# Designing a minibinder against a Roseiflexus DNA methyltransferase

The target is methylated-DNA--[protein]-cysteine S-methyltransferase from Roseiflexus.

Target sequence: MERKRIIRYSVSPSAFGYLLIAATERGICTVALGDNPAALINDLARRFGDTILDQAGGLPGGWMNILLGYLNGERKNLDLPLDVAATPFQQEVWNALRAIPYGTTQTYQQVAQRIGRPDATRAVAQACANNPVALIVPCHRVVRTDGTSGGYRWGIERKRALIAHEAAHIELCAS

Starting minibinder: MTKEEAVKLLFYLAEENDKEFKKVFKKYFPELFEATKEEVKSYYDGDEEDEEFEEMLVEELKMVLYNRYR

Backbone model:
Amino acid sequence: MERKRIIRYSVSPSAFGYLLIAATERGICTVALGDNPAALINDLARRFGDTILDQAGGLPGGWMNILLGYLNGERKNLDLPLDVAATPFQQEVWNALRAIPYGTTQTYQQVAQRIGRPDATRAVAQACANNPVALIVPCHRVVRTDGTSGGYRWGIERKRALIAHEAAHIELCAS
Amino acid sequence: MTKEEAVKLLFYLAEENDKEFKKVFKKYFPELFEATKEEVKSYYDGDEEDEEFEEMLVEELKMVLYNRYR
């Protein structure tokens, strides 16, 4: 196959580190947070392989501004289109995560129960860790039953900061 | 087996047999396998010999397969 897919992306500083957003023509395929923008871009290239990564074209629909506004506490709803490859189980988990209200948390066990798989708490945690789209699939809102935060693909300190930020802004957001 | 044929086999194995999926992936895409393993190690808090690590790695490899070849 000689034709290459195009993935449009943008990277911007934010209150929580650099924010990378990447999208196909069908929707957002990556949202990542990190301290090194070159590393974020390199990880994107690895995941998508032989594709054209296009920064110059910008993202459709003002998506970067929407996610930056969310991180600033100006929005609480991220109903944005996704183009994410997922197993059926991952899709069940990520759908349940998207239903967790801004400023609240659920435990991994509660998520397992809500998807009808109460014995799958560890598998739920794995699906959260494999989430490729930070914020939109809000895996930062899932914590351990003992009150500890659990892991986070983009850093446990960033997870704690996101949880605290949302709790502080629950009454101020317009969604 | 060609890489194109290996991709087709991997899509089949992703639903059927995680051990064979991992073996075929490593055989035909060894550099990508190792890079993915290193990424999982960067956020996994534990021993890479753990069953949980292996399960996370297989799921990440499936996502890489899907992202590159679907």

All structures and binding effects described here are computed predictions, and none has been measured.

## R68->K

Changing R68 to lysine in binder helix 4 is predicted to impair binding. The arginine hydrogen-bonds to the backbone of target R46 and lies against target F48, whereas the lysine variant cannot be placed reliably. Since both are positive, arginine's reach and flat guanidinium group probably matter beyond charge. The starting design remains the template, the best design so far and the basis of the next variant.

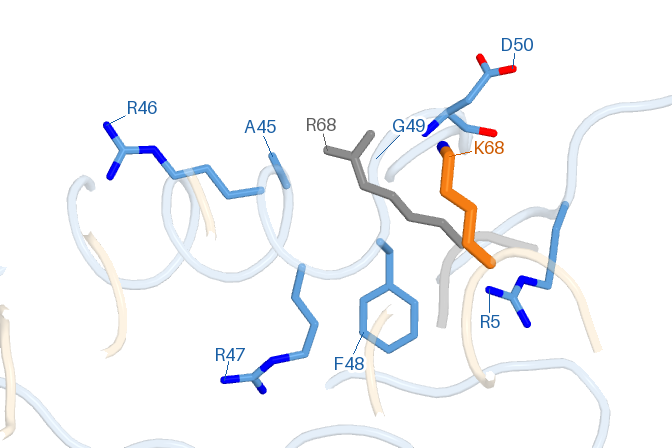
R68->K near target R46 and F48, with the old side chain in gray, the new one in orange and target residues in blue. Each close-up shows one of several predicted models, with close polar atoms joined by dashes; the discussion ignores those that don't recur across predictions.

## M63->L

With M63->L, also in helix 4, predicted binding is about the same, and the template stays. Methionine touches target Q90, W94, N130 and P132, while the shorter, branched leucine reaches only Q90 and N130. The contacts with W94 and P132 seem to add little.

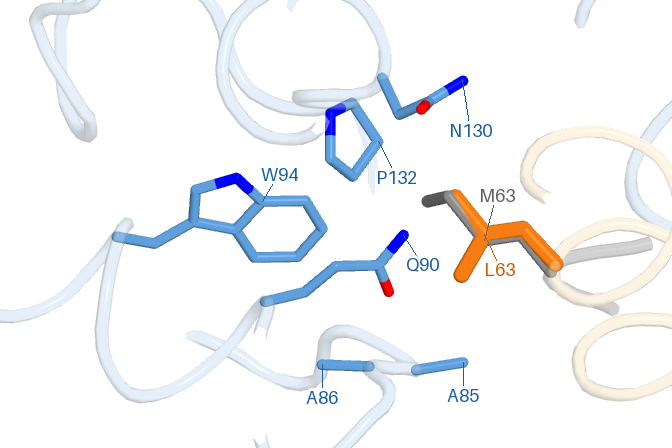
M63->L among target Q90, W94, N130 and P132.

## R68->E

Predicted binding is much weaker with R68->E, and the change is dropped. No reliable bound arrangement emerges, so the explanation rests on chemistry. Glutamate cannot donate arginine's hydrogen bond to the backbone of target R46, and its negative charge would likely sit poorly beside a carbonyl oxygen. That may be why it fares worse than lysine.

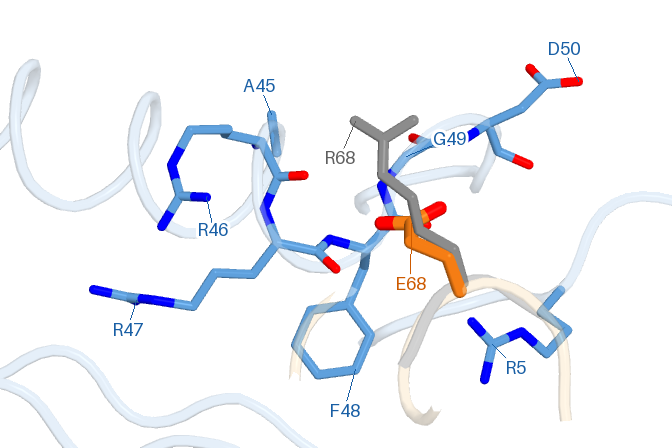
R68->E, overlaid on the template's pose, near target R46, F48 and G49.

## Y43->F

Y43->F, in binder helix 3, is predicted to improve binding, and this variant becomes the template. Tyrosine rests against target R153; phenylalanine keeps that contact and also meets target A129. The hydroxyl has no hydrogen-bond partner on the target, so removing it plausibly makes the ring easier to bury.

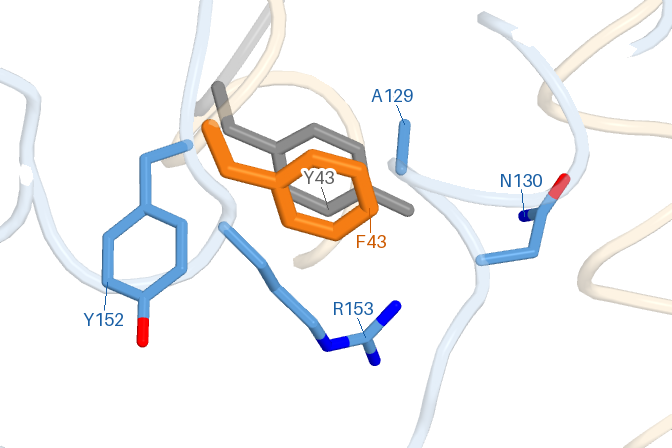
Y43->F beside target A129, Y152 and R153.

## N67->V

Valine in place of N67, late in binder helix 4, gives weaker predicted binding and is not kept. Both residues touch target F48 and have a backbone hydrogen bond with target R5, so the differences lie elsewhere. Binder R68 leaves target F48, and binder R70 loses its salt bridge to target D83. These losses may outweigh a new salt bridge from binder E60 to target R47 and the separation of R70 from the like-charged target R5.

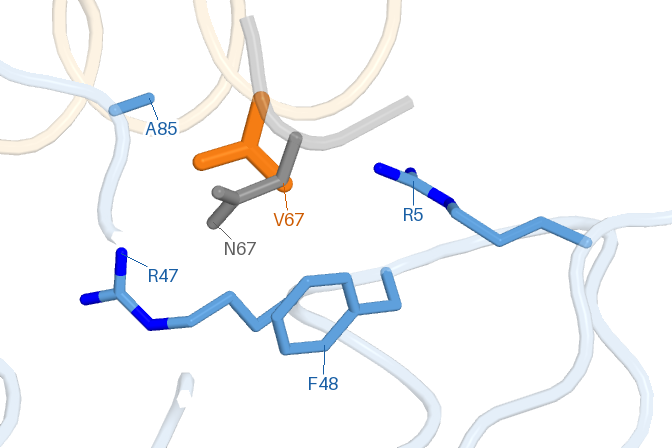
N67->V with target R5, R47 and F48.

## E39->F

Predicted binding is stronger with E39->F in helix 3, and the change joins the template. Glutamate forms salt bridges with target R47 and R153, but also sits close to the negative target D43. Phenylalanine instead lies against target D43, R46 and R153, while binder E60 gains a salt bridge to R46.

Relief of repulsion and a broad ring laid against arginine side chains probably repay the lost salt bridges. The gain comes even though binder F43 parts from target A129, and binder Y66 from target A85.

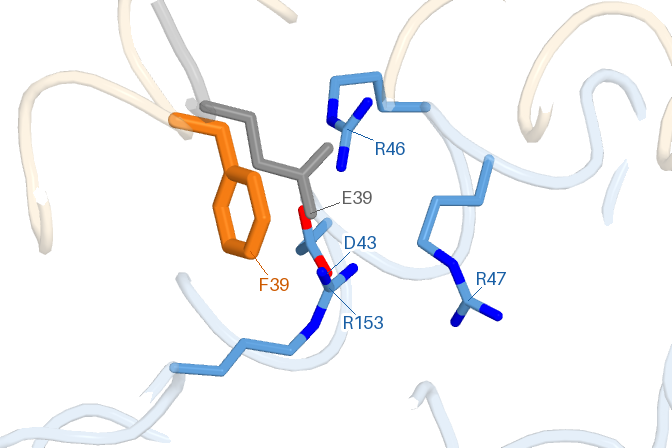
E39->F among target D43, R46, R47 and R153.

## E60->S

E60->S is predicted to impair binding severely, so the template keeps its glutamate. From helix 4, E60 forms salt bridges with target R46 and R153 and a hydrogen bond with target N130. The serine variant has no dependable placement on the target. A short, neutral side chain presumably cannot replace this polar network.

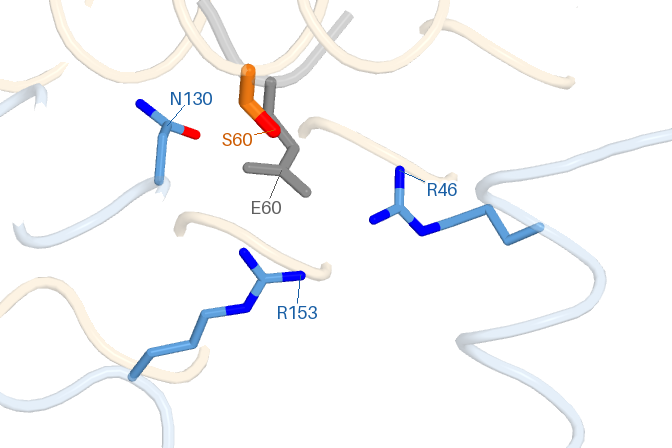
E60->S with target R46, N130 and R153.

## R68->I

Isoleucine at binder position 68 weakens predicted binding and is set aside. It covers target F48 and G49, as arginine does in the template, but cannot make the hydrogen bond to the backbone of target R46. Elsewhere, binder N67 gains a hydrogen bond to the backbone of target R47, and binder E52 loses touch with target R122. Packing alone apparently does only part of arginine's job.

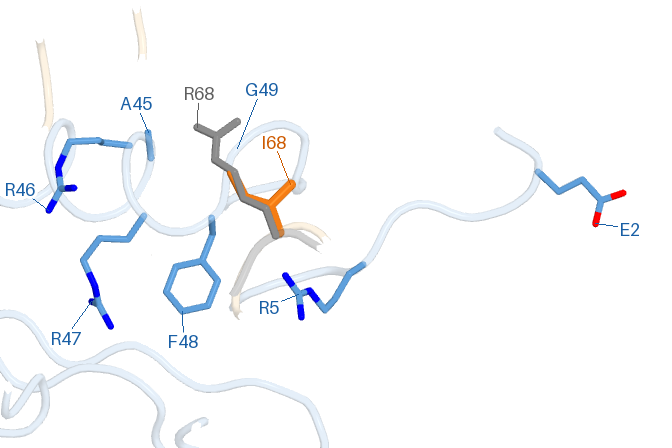
R68->I beside target R46, F48 and G49.

## E60->N

With E60->N, predicted binding is far weaker, and the template is unchanged. Glutamate's links to target R46, N130 and R153 give way to a complex too uncertain to interpret. Asparagine can hydrogen-bond, but like serine it is shorter and uncharged. The position seems to need charge, reach or both, and these variants do not separate the two.

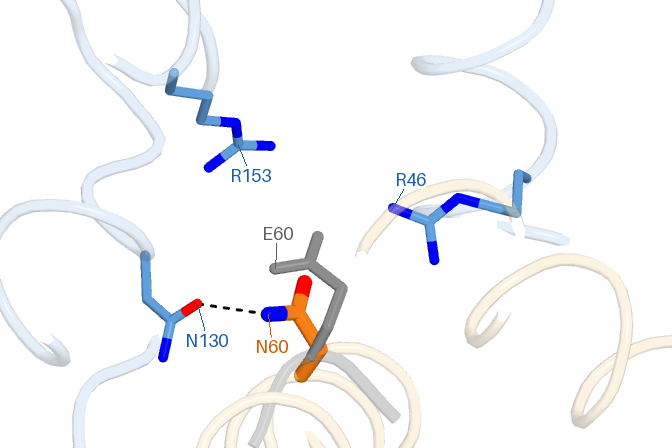
E60->N near target R46, N130 and R153.

## N67->L

N67->L is predicted to impair binding greatly and is not carried forward. Leucine preserves the backbone hydrogen bond with target R5 and the contact with target F48, and adds one with target R47. However, binder E60 loses its hydrogen bond to target N130 and comes near the like-charged target D43, while binder R68 slips off F48. A new contact between binder D45 and target I156 does not appear to compensate. As with valine, a branched hydrophobic side chain here seems to unsettle other parts of the interface.

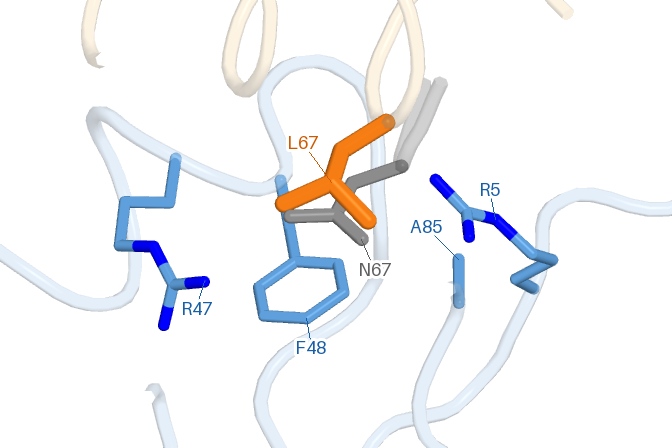
N67->L beside target R5, R47 and F48.

## M56->I

Replacing M56 with isoleucine in binder helix 4 strengthens predicted binding, giving a new template. Methionine at this stage touches only target A129. Isoleucine fits against target Q126 as well and has a backbone hydrogen bond with target N130. Binder E59 now hydrogen-bonds to target Q90 and leans on N130, although binder E52 loses contact with target R122. The compact side chain may let this stretch of helix seat more closely.

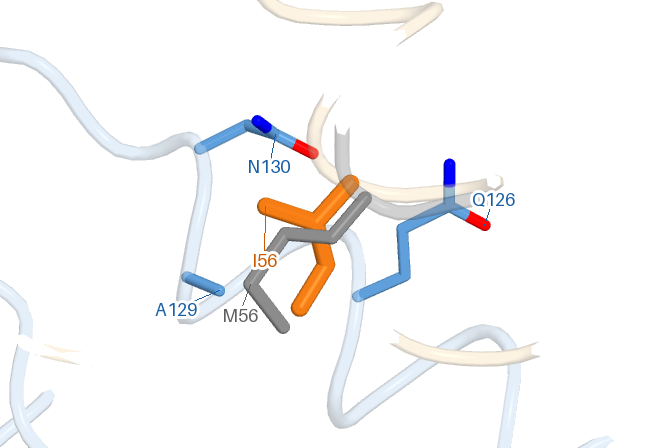
M56->I with target Q126, A129 and N130.

## E55->D

E55->D leaves predicted binding essentially unchanged, and the template retains E55. Either acid at this helix 4 position forms a salt bridge with target R122 and has a backbone hydrogen bond with target Q126. The flexible arginine can probably accommodate the shorter side chain.

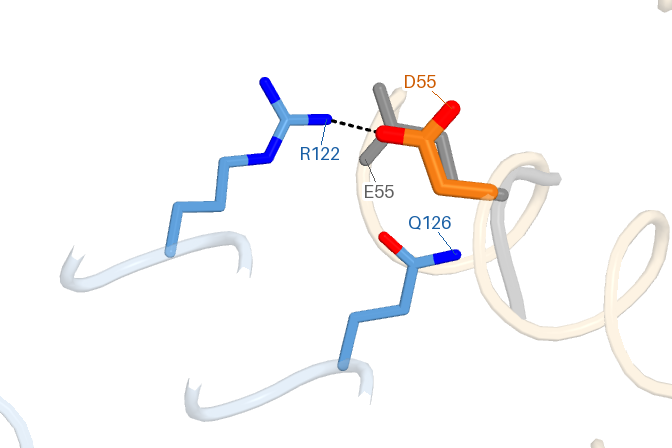
E55->D beside target R122 and Q126.

## A35->E

Predicted binding hardly moves with A35->E in helix 3, so alanine stays. Both residues simply rest against target R46. Glutamate forms no salt bridge there, a reminder that placing opposite charges near each other does not ensure that they pair.

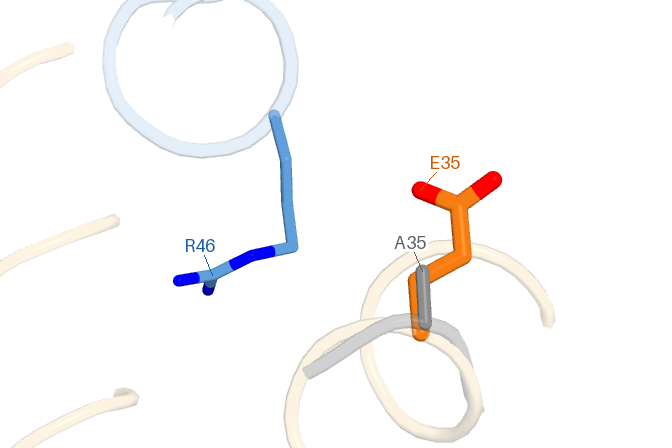
A35->E next to target R46.

## E51->D

Shortening E51 to aspartate in binder helix 4 makes no clear difference to predicted binding, and the template stands. The salt bridge with target R122 dwindles to a glancing contact, and binder F43 loses touch with target Y152. This bridge appears dispensable, perhaps because binder E55 also pairs with R122.

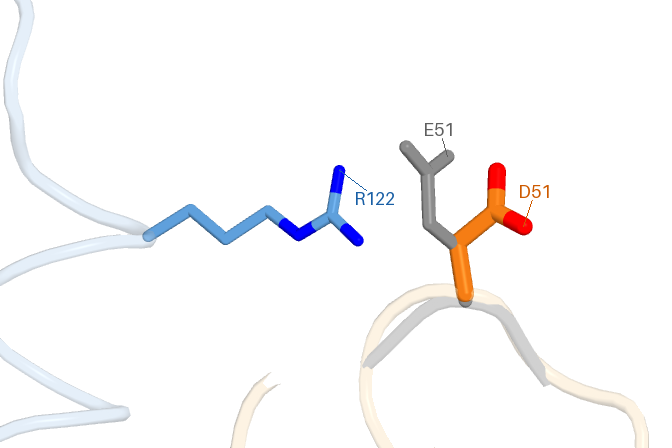
E51->D next to target R122.

## M63->D

The M63->D variant is predicted to bind about as well as the template and is not adopted. Methionine's contact with target P132 is exchanged for a salt bridge with target R47, while binder E59 loses its interactions with target Q90 and N130. Gain and loss may cancel. Taken with leucine, the result suggests that this position tolerates quite different chemistry.

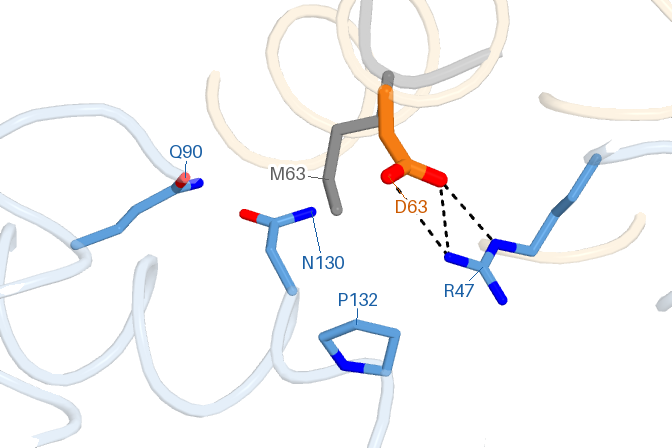
M63->D among target R47, Q90, N130 and P132.

## F43->S

F43->S is predicted to impair binding, so phenylalanine stays. The ring lies against target Y152 and R153, whereas serine touches only R153; binder D45 also picks up a contact with target I156. Since E51->D loses the Y152 contact without a clear cost, the likelier cause is the overall loss of the ring's broad nonpolar surface.

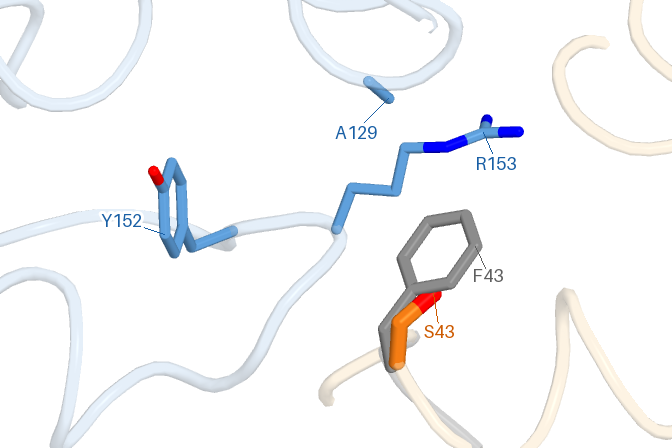
F43->S beside target A129, Y152 and R153.

## E39->F + Y43->F + M56->I

The best design of the series carries E39->F + Y43->F + M56->I. Its predicted binding is much stronger than that of the starting design, and its interface is modelled with confidence.

Final minibinder: MTKEEAVKLLFYLAEENDKEFKKVFKKYFPELFEATKEFVKSFYDGDEEDEEFEEILVEELKMVLYNRYR

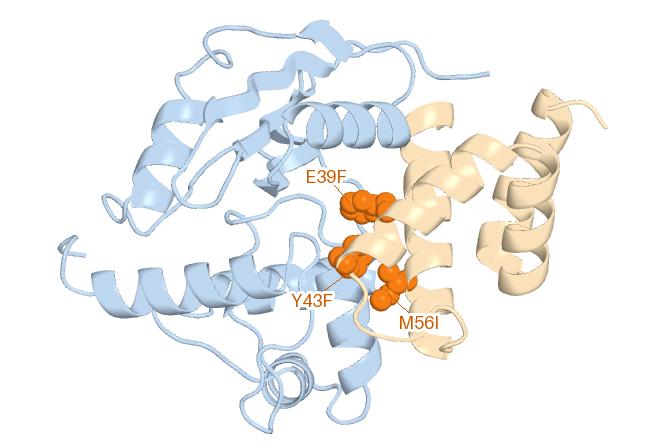
The whole final complex, with the target in pale blue, the binder in pale orange and the changed side chains F39, F43 and I56 as orange spheres.

## What this target wants from a binder

The predictions favor specific polar anchors supported by nonpolar packing along binder helices 3 and 4. Position 60 wants glutamate, which engages target R153 and N130. Position 68 wants arginine, which both hydrogen-bonds to the backbone of target R46 and covers target F48 and G49. Phenylalanine is favored at binder positions 39 and 43, around target R153, and isoleucine at 56, against target Q126 and A129. Asparagine is the best of the residues tried at 67.

The predictions argue against short neutral residues at binder position 60, lysine, isoleucine or especially glutamate at 68, branched hydrophobic residues at 67, and serine at 43. Positions 35, 51, 55 and 63 accept the changes tried without gaining from them. Although this target surface is rich in arginine, an acid is not always its best partner: near target D43, an aromatic ring is predicted to bind better than a salt-bridging glutamate.